# Reading a nanobody's interface with TfoX

The starting design is a nanobody modelled against a mostly helical surface of competence protein TfoX from Sphingomonas. Every structure and binding outcome here is a computer prediction, and none has been measured in the lab.

Target sequence: MTISPFDDERLARLTALRNVAAKSAGWMIEVGVDSPERLAELGAVETYCRMKAAHPREVSLCAVWALQGAIDGVASAHLSAETKQALKDEVQQRRTTGETV

Starting nanobody: QVQLVESGGGVVQPGRSLRLSCAASGFTSSIGIMGWYRQAPGKQRELVARIFIGLGIINYADSVKGRFTISRDNSKNTMYLQMNSLKPEDTAVYYCAARDRFSGSGEFGHWGQGTQVTVSS

Co-folded model of the target and the binder:
């Protein structure tokens, strides 16, 4: 069984990012984040929110830190406490505003 | 808080070059994307070029590809736009813009005052 060449390329490009494994890359593609460029443009918070909505039991807050690390080019463990808190606050603000359409 | 200051605008003949600079100051570690926008009289502000700081990805508007080059000097917190083969339709006010690393929207939150570029014979 072969995966289409297009899916292979998208998966290869996304999994080349730090903190992004095949499962996460698949979920990113599913929600319209099919390239590193798209991830950087949309940002970690919006990407996380889409992935969380699609896979609420599997996607945890650690994913938003992993995505930001991918954008920043660093391991998620090397994100500062201030950065992690800012991302958490933005995720929570998105949920409380209710203006997601 | 981030301040952005553009420089390098001027009046030049078609076919000539200009180099714009954008100096960033303040809390610059919060910047995730920097870019150049332009606005001609009576038109909407449009993206010219942008650079994603962490990944180093660069995007250009189709109208400037092959003629303009965006770059950045991390040590000076300065972004540049090299504009070659200038045309009259490049005439506009050019703005430096920056977006925070953590924003979930695509909108730029920090803007410079603008620098005028006029291309005319």
């Amino acid at each position: 069984m072969t995966i289409s060449p297009f899916d292979d390329e998208r998966l290869a490009r996304l999994t080349a990012l730090r903190n992004v494994a095949a499962k996460s890359a698949g979920w990113m593609i599913e929600v319209g984040v099919d390239s590193p460029e798209r991830l950087a443009e949309l940002g970690a918070v919006e990407t996380y929110c889409r992935m969380k909505a699609a896979h609420p039991r599997e996607v945890s807050l650690c994913a938003v830190w992993a995505l930001q690390g991918a954008i920043d080019g660093v391991a998620s463990a090397h994100l500062s406490a201030e950065t992690k808190q800012a991302l958490k606050d933005e995720v929570q603000q998105r949920r409380t505003t209710g203006e997601t359409v | 808080q981030v301040q952005l200051v553009e420089s390098g605008g001027g009046v030049v003949q078609p076919g000539r070059s200009l180099r714009l600079s954008c100096a960033a100051s303040g809390f610059t570690s919060s910047i995730g994307i920097m870019g150049w926008y332009r606005q001609a009289p009576g038109k909407q502000r449009e993206l010219v070029a942008r650079i994603f700081i962490g990944l180093g990805i660069i995007n250009y508007a189709d109208s400037v590809k092959g003629r303009f080059t965006i770059s950045r000097d991390n040590s000076k917190n300065t972004m540049y736009l090299q504009m070659n083969s200038l045309k009259p339709e490049d005439t506009a006010v050019y703005y430096c813009a920056a977006r925070d690393r953590f924003s979930g929207s695509g909108e730029f939150g920090h803007w410079g005052q603008g620098t005028q570029v006029t291309v005319s014979s």

Residues are numbered sequentially along each chain, not by an antibody scheme. In the binder's CDR2 loop, Arg50 forms a salt bridge with target Glu41, while Phe52, Leu55 and Ile57 cover target Pro36, Glu37, Ala40, Glu41 and Ile71. In CDR3, Arg99 reaches target Ala40 and Glu41, Arg101 pairs with target Asp72, and Phe102 and Gly104 lie along the target's helical stretch from Thr83 to Arg94.

Each mutant carries one substitution in the binder and is compared with the template, meaning the best design so far.

## Where CDR2 and CDR3 meet the helices

Leu55Val shortens a side chain that rests against target Pro36 and Ile71. The predicted verdict is strongly destabilizing for binding. The mutant cannot be placed on the target with confidence, so its contacts are unknown. Valine branches close to the backbone and may lack the reach for this nonpolar patch.

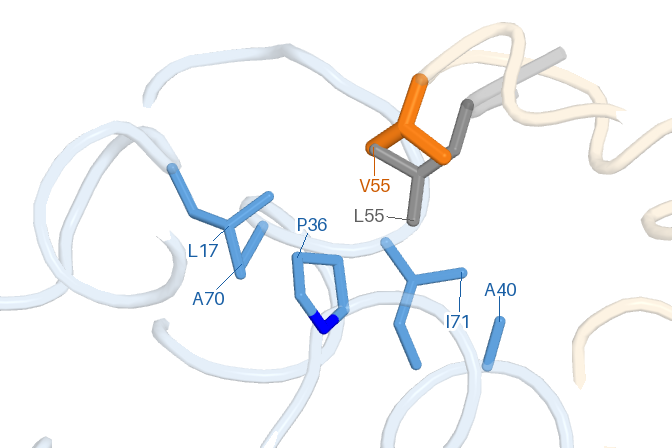
Leu55Val is shown with the old side chain in gray, the new one in orange, and target Leu17, Pro36, Ala40, Ala70 and Ile71 in blue. Here and below, any dashes link polar atoms that lie close in one sampled model; a bond that most other predictions lack is treated as absent in the text.

Arg99Asp reverses the charge of a residue that lies against target Glu41 and hydrogen-bonds to the backbone there and at Ala40. The substitution has a neutral influence on predicted binding, and the template stays. Aspartate makes no lasting contact and binder Ile57 leaves target Pro36, but binder Ile33, Phe52 and Gly106 pick up target Ala40, Glu37 and the Glu41 backbone, respectively. These gains may offset the losses.

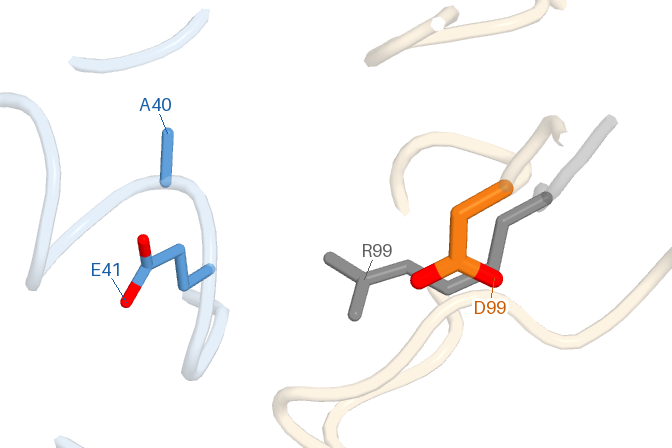
Arg99Asp is shown beside target Ala40 and Glu41.

Phe102Ile puts a branched aliphatic side chain in place of the ring that sits on target Thr83, Ala86 and Leu87. It is a large gain for predicted binding, and this mutant becomes the template. Isoleucine keeps the same partners, which suggests that its more compact shape suits the helix better. Elsewhere, binder Phe52 gains target Glu37 and the backbone of binder Arg101 hydrogen-bonds to target Gln68, while binder Leu55 and Ile57 let go of target Ile71 and Pro36, respectively.

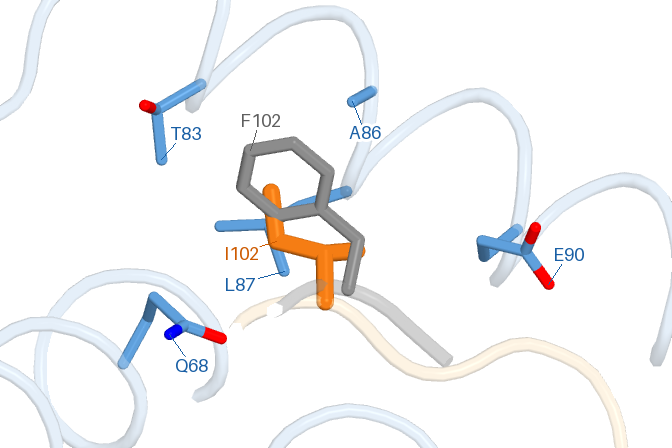
Phe102Ile is shown with target Gln68, Thr83, Ala86, Leu87 and Glu90.

## Around the target's acidic residues

Phe52Lys places a positive charge where the ring spans target Glu37, Ala40 and Glu41. Should the binder carry it, its affinity is expected to fall sharply. No reliable bound arrangement emerges. Although the neighbouring glutamates could attract a lysine, the site probably depends on a broad nonpolar face covering the alanine and the glutamates' carbon chains.

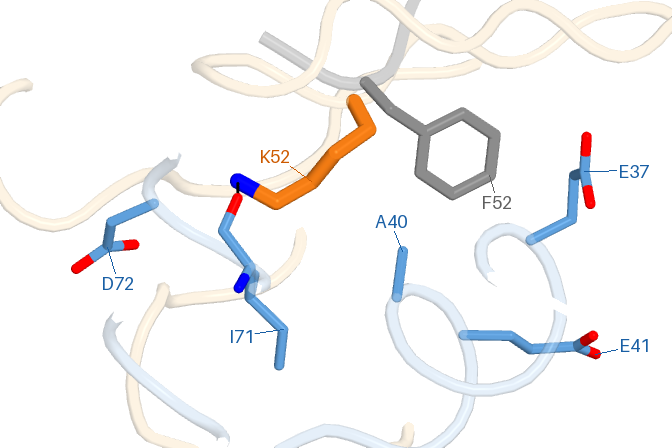
Phe52Lys is shown with target Glu37, Ala40, Glu41, Ile71 and Asp72.

Arg101Lys keeps the charge of a residue that forms a salt bridge with target Asp72 and hydrogen-bonds to target Thr83 and, through its backbone, Gln68. The bottom line is poorer predicted binding. Lysine retains the backbone bond and still touches Asp72, but the salt bridge and the Thr83 bond are gone. Arginine's wide guanidinium group can likely serve both partners in a way that a single amine cannot.

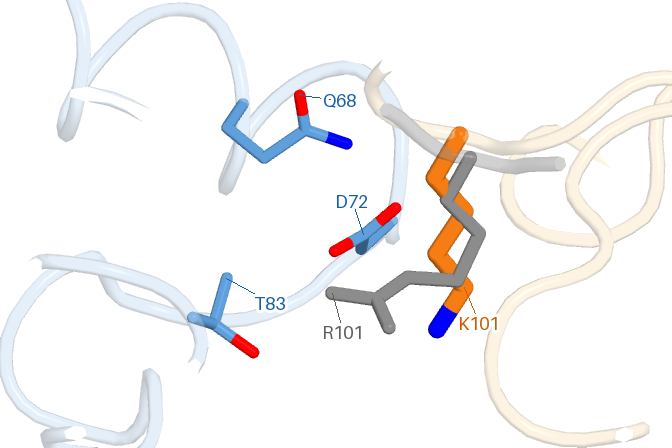
Arg101Lys is shown with target Gln68, Asp72 and Thr83.

Arg50His replaces the arginine that leans on target Glu41 and pairs with its charge. This mutant is predicted to lose affinity. Histidine has no consistent contact with the target, and binder Arg101 loses its bond to target Gln68. Being shorter and mostly uncharged, histidine is probably unable to sustain the ion pair.

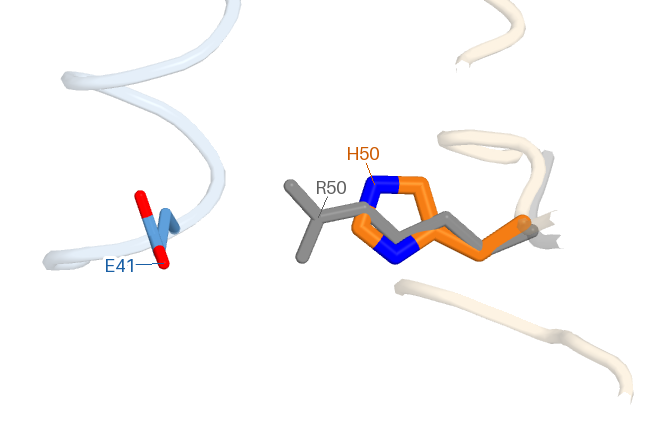
Arg50His is shown beside target Glu41.

Gly54Pro puts a rigid ring at a position that only grazes target Ile71, Asp72 and Gly73. The computed verdict is strongly destabilizing for binding. Proline presses against Asp72 and binder Ile57 regains target Pro36, but binder Arg101 loses its hydrogen bonds to target Gln68 and Thr83. The loop may need glycine's small size or backbone freedom here.

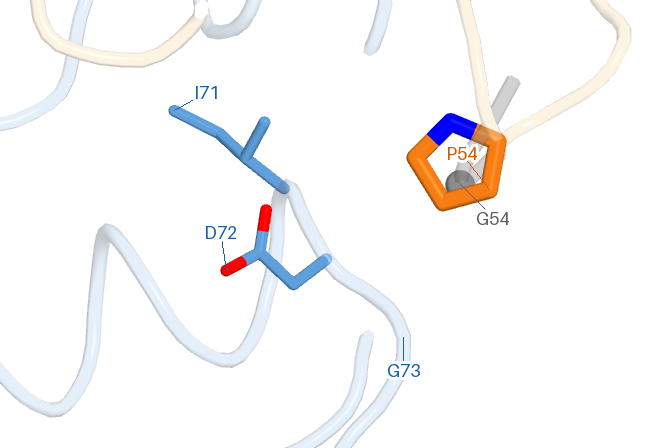
Gly54Pro is shown with target Ile71, Asp72 and Gly73.

Asn59Ile swaps a polar residue in glancing contact with target Glu37 for a nonpolar one. The substitution neither favors nor disfavors modelled binding, and it is not kept. Isoleucine settles against Glu37, but an extra contact at the rim seems to be worth little.

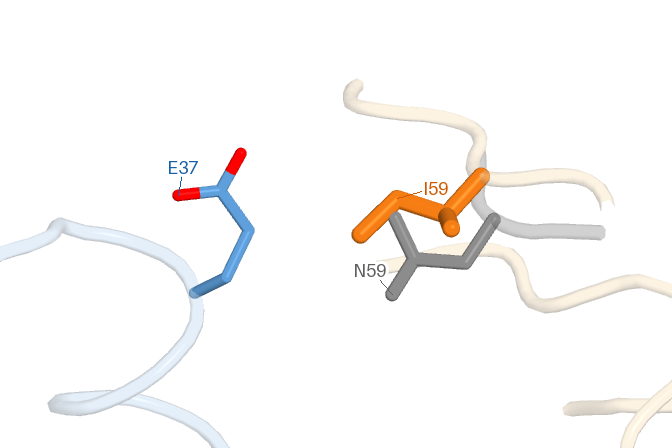
Asn59Ile is shown beside target Glu37.

## The nonpolar contacts and their neighbours

Ile102Asp brings a negative charge to the side chain lying on target Thr83, Ala86 and Leu87. It is a heavy loss for predicted binding. The mutant has no trustworthy placement on the target. A likely reason is the cost of stripping water from a carboxylate on a largely nonpolar surface, with target Glu90 nearby.

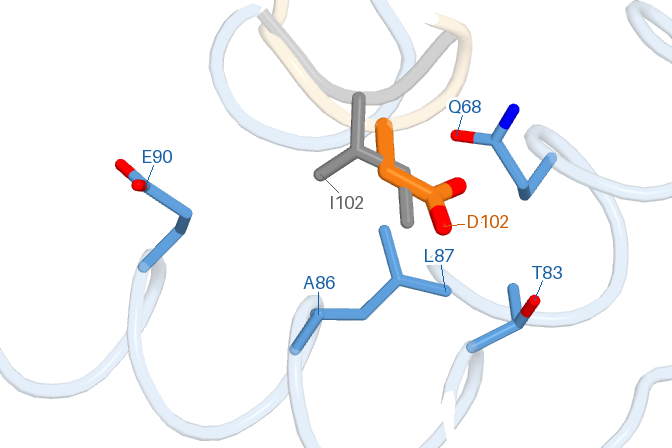
Ile102Asp is laid onto the template's pose, with target Gln68, Thr83, Ala86, Leu87 and Glu90.

Phe52Asn exchanges the ring over target Glu37, Ala40 and Glu41 for a small, neutral amide. With this substitution, computed affinity drops steeply. Asparagine holds only Ala40, and binder Leu55 shifts from target Pro36 to Ile71. Since an uncharged replacement also fares badly, the missing ring looks like the problem it shares with lysine.

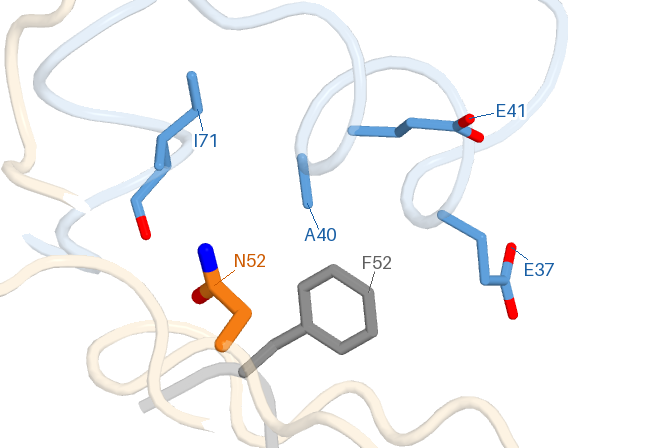
Phe52Asn is shown with target Glu37, Ala40, Glu41 and Ile71.

Leu55Phe enlarges the side chain that touches target Pro36 in this template. The upshot is much poorer predicted binding. The ring reaches target Leu17, Pro36, Ala40, Ala70 and Ile71, so the contacts alone do not explain the result. Taken with the valine mutant, it suggests that leucine's particular shape matters more than the amount of surface touched.

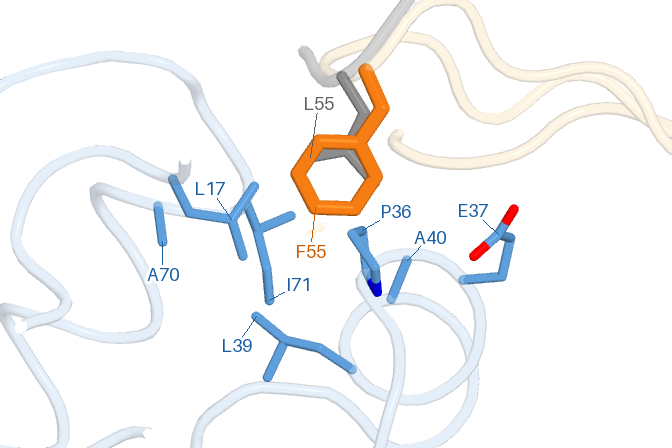
Leu55Phe is shown among target residues including Leu17, Pro36, Ala40, Ala70 and Ile71.

Gly54Glu adds an acidic side chain where glycine skims target Ile71, Asp72 and Gly73. The mutant is expected to lose affinity. Glutamate lies against Asp72, and the bond from binder Arg101 to target Gln68 disappears. Like charges may repel, though the proline result suggests that giving up glycine is costly in itself.

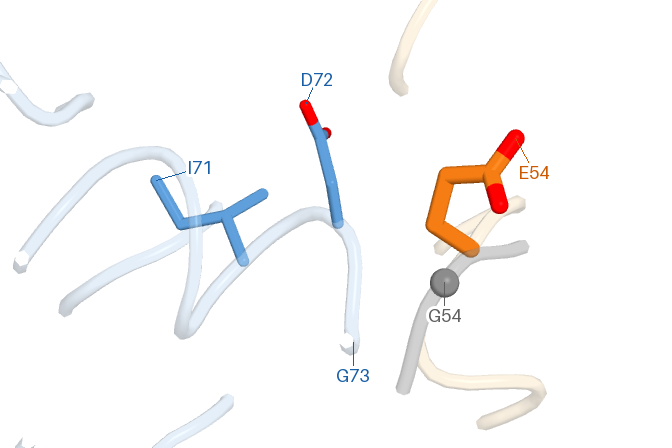
Gly54Glu is shown with target Ile71, Asp72 and Gly73.

## The helix face at target Ala40 and Glu41

Arg99Lys keeps the positive charge but removes the guanidinium of the residue that touches target Glu41 and bonds to the Ala40 and Glu41 backbone. The predicted verdict is stabilizing for binding, and the substitution joins Phe102Ile in the template. Lysine still rests on Glu41 without those hydrogen bonds, and binder Arg101 loses its bond to target Gln68. The contacts offer no clear reason for the gain, although the neutral aspartate mutant also suggests that the backbone bonds are dispensable.

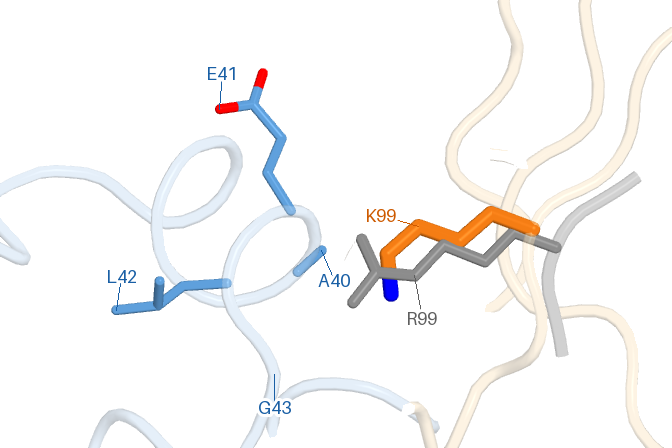
Arg99Lys is shown with target Ala40, Glu41, Leu42 and Gly43.

Phe52Ser leaves a small hydroxyl side chain where the ring covers target Glu37, Ala40 and Glu41. The substitution strongly disfavors predicted binding. Serine only brushes Ala40. Binder Leu55 slides from target Pro36 to Leu17 and binder Arg101 loses target Thr83, while binder Ile57 and Ile102 pick up target Pro36 and Ala86, respectively. Once again, nothing appears to make up for the ring.

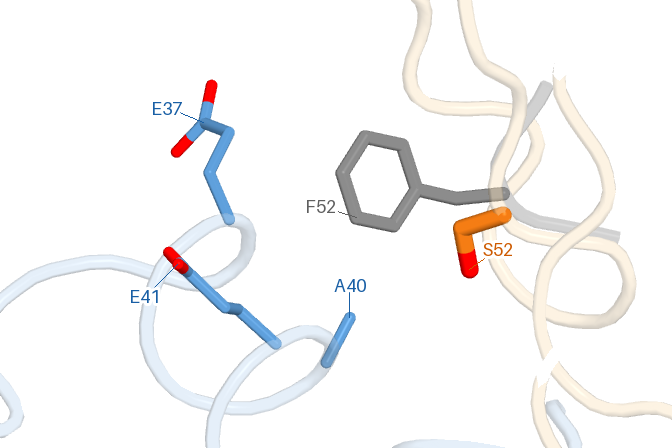
Phe52Ser is shown with target Glu37, Ala40 and Glu41.

## The glycines at the rim

Gly104Asp adds a carboxylate to a residue whose backbone now hydrogen-bonds to target Glu90. It is predicted to be binding-neutral, and the template is unchanged. Aspartate loses that bond and sits near the like charge of Glu90, while binder Arg101 regains target Gln68. Water may screen the repulsion at this edge of the interface.

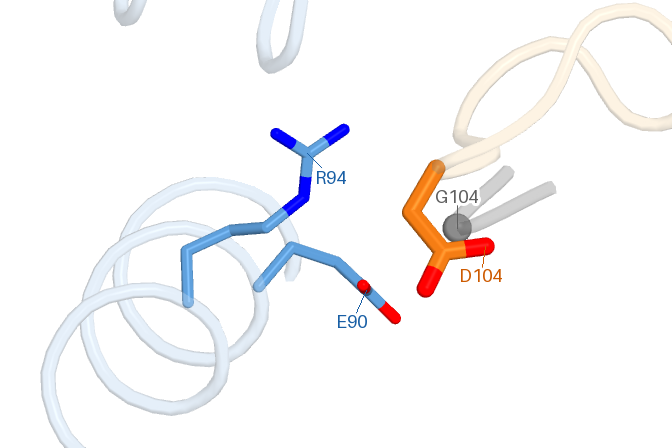
Gly104Asp is shown beside target Glu90 and Arg94.

Gly54Tyr sets a bulky aromatic group where glycine lightly meets target Ile71, Asp72 and Gly73. If the binder carries it, predicted affinity falls. Tyrosine rests against Asp72, and binder Arg50 adds close contact with target Glu41. Rigid, acidic and aromatic replacements all meet Asp72 and all do worse, which points to a need for space or flexibility.

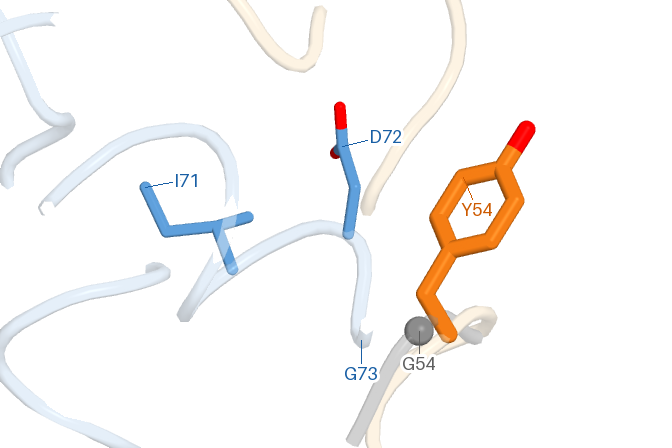
Gly54Tyr is shown with target Ile71, Asp72 and Gly73.

Gly104Ile gives a branched nonpolar side chain to the residue whose backbone bonds to target Glu90. The bottom line is that predicted binding is essentially unaffected, so glycine stays. Isoleucine makes only faint contact with target Glu90 and Arg94, and binder Arg101 again recovers target Gln68. As with aspartate, the position seems tolerant.

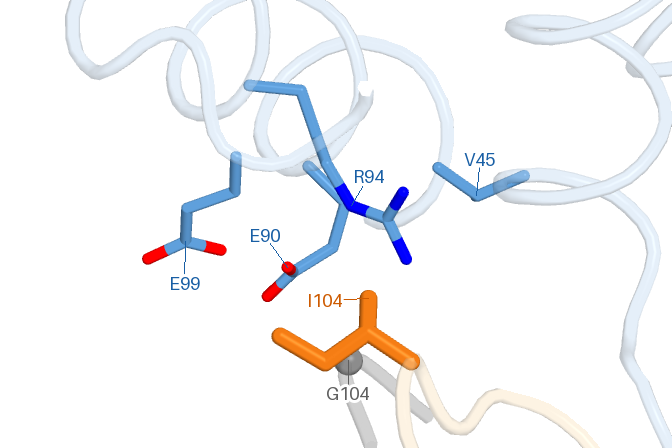
Gly104Ile is shown with target Val45, Glu90, Arg94 and Glu99.

## The whole interface

The best design carries Phe102Ile and Arg99Lys. It is predicted to bind far better than the starting design, and its interface is modelled with moderate confidence.

Final nanobody: QVQLVESGGGVVQPGRSLRLSCAASGFTSSIGIMGWYRQAPGKQRELVARIFIGLGIINYADSVKGRFTISRDNSKNTMYLQMNSLKPEDTAVYYCAAKDRISGSGEFGHWGQGTQVTVSS

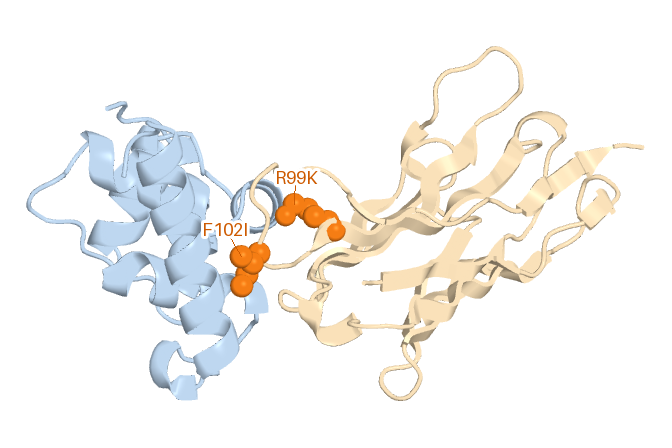
The final complex is shown with the target in pale blue, the binder in pale orange and the side chains that differ from the start as orange spheres.

The predictions favor a binder with well-fitted nonpolar side chains: isoleucine at 102 against target Thr83 and Leu87, phenylalanine at 52 across target Glu37, Ala40 and Glu41, and leucine at 55 on target Pro36. Around these, they favor positive charges facing the target's acids, with arginine at 50 for Glu41 and arginine at 101 for Asp72. Binder position 99 does best with lysine, though its charge does not appear essential.

The same predictions argue against polar or charged replacements at binder position 52, an acid at 102, a smaller or bulkier side chain at 55, shorter substitutes for Arg50 or Arg101, and replacing Gly54. Binder positions 59 and 104 tolerate the substitutions tried and look like the safest places to vary.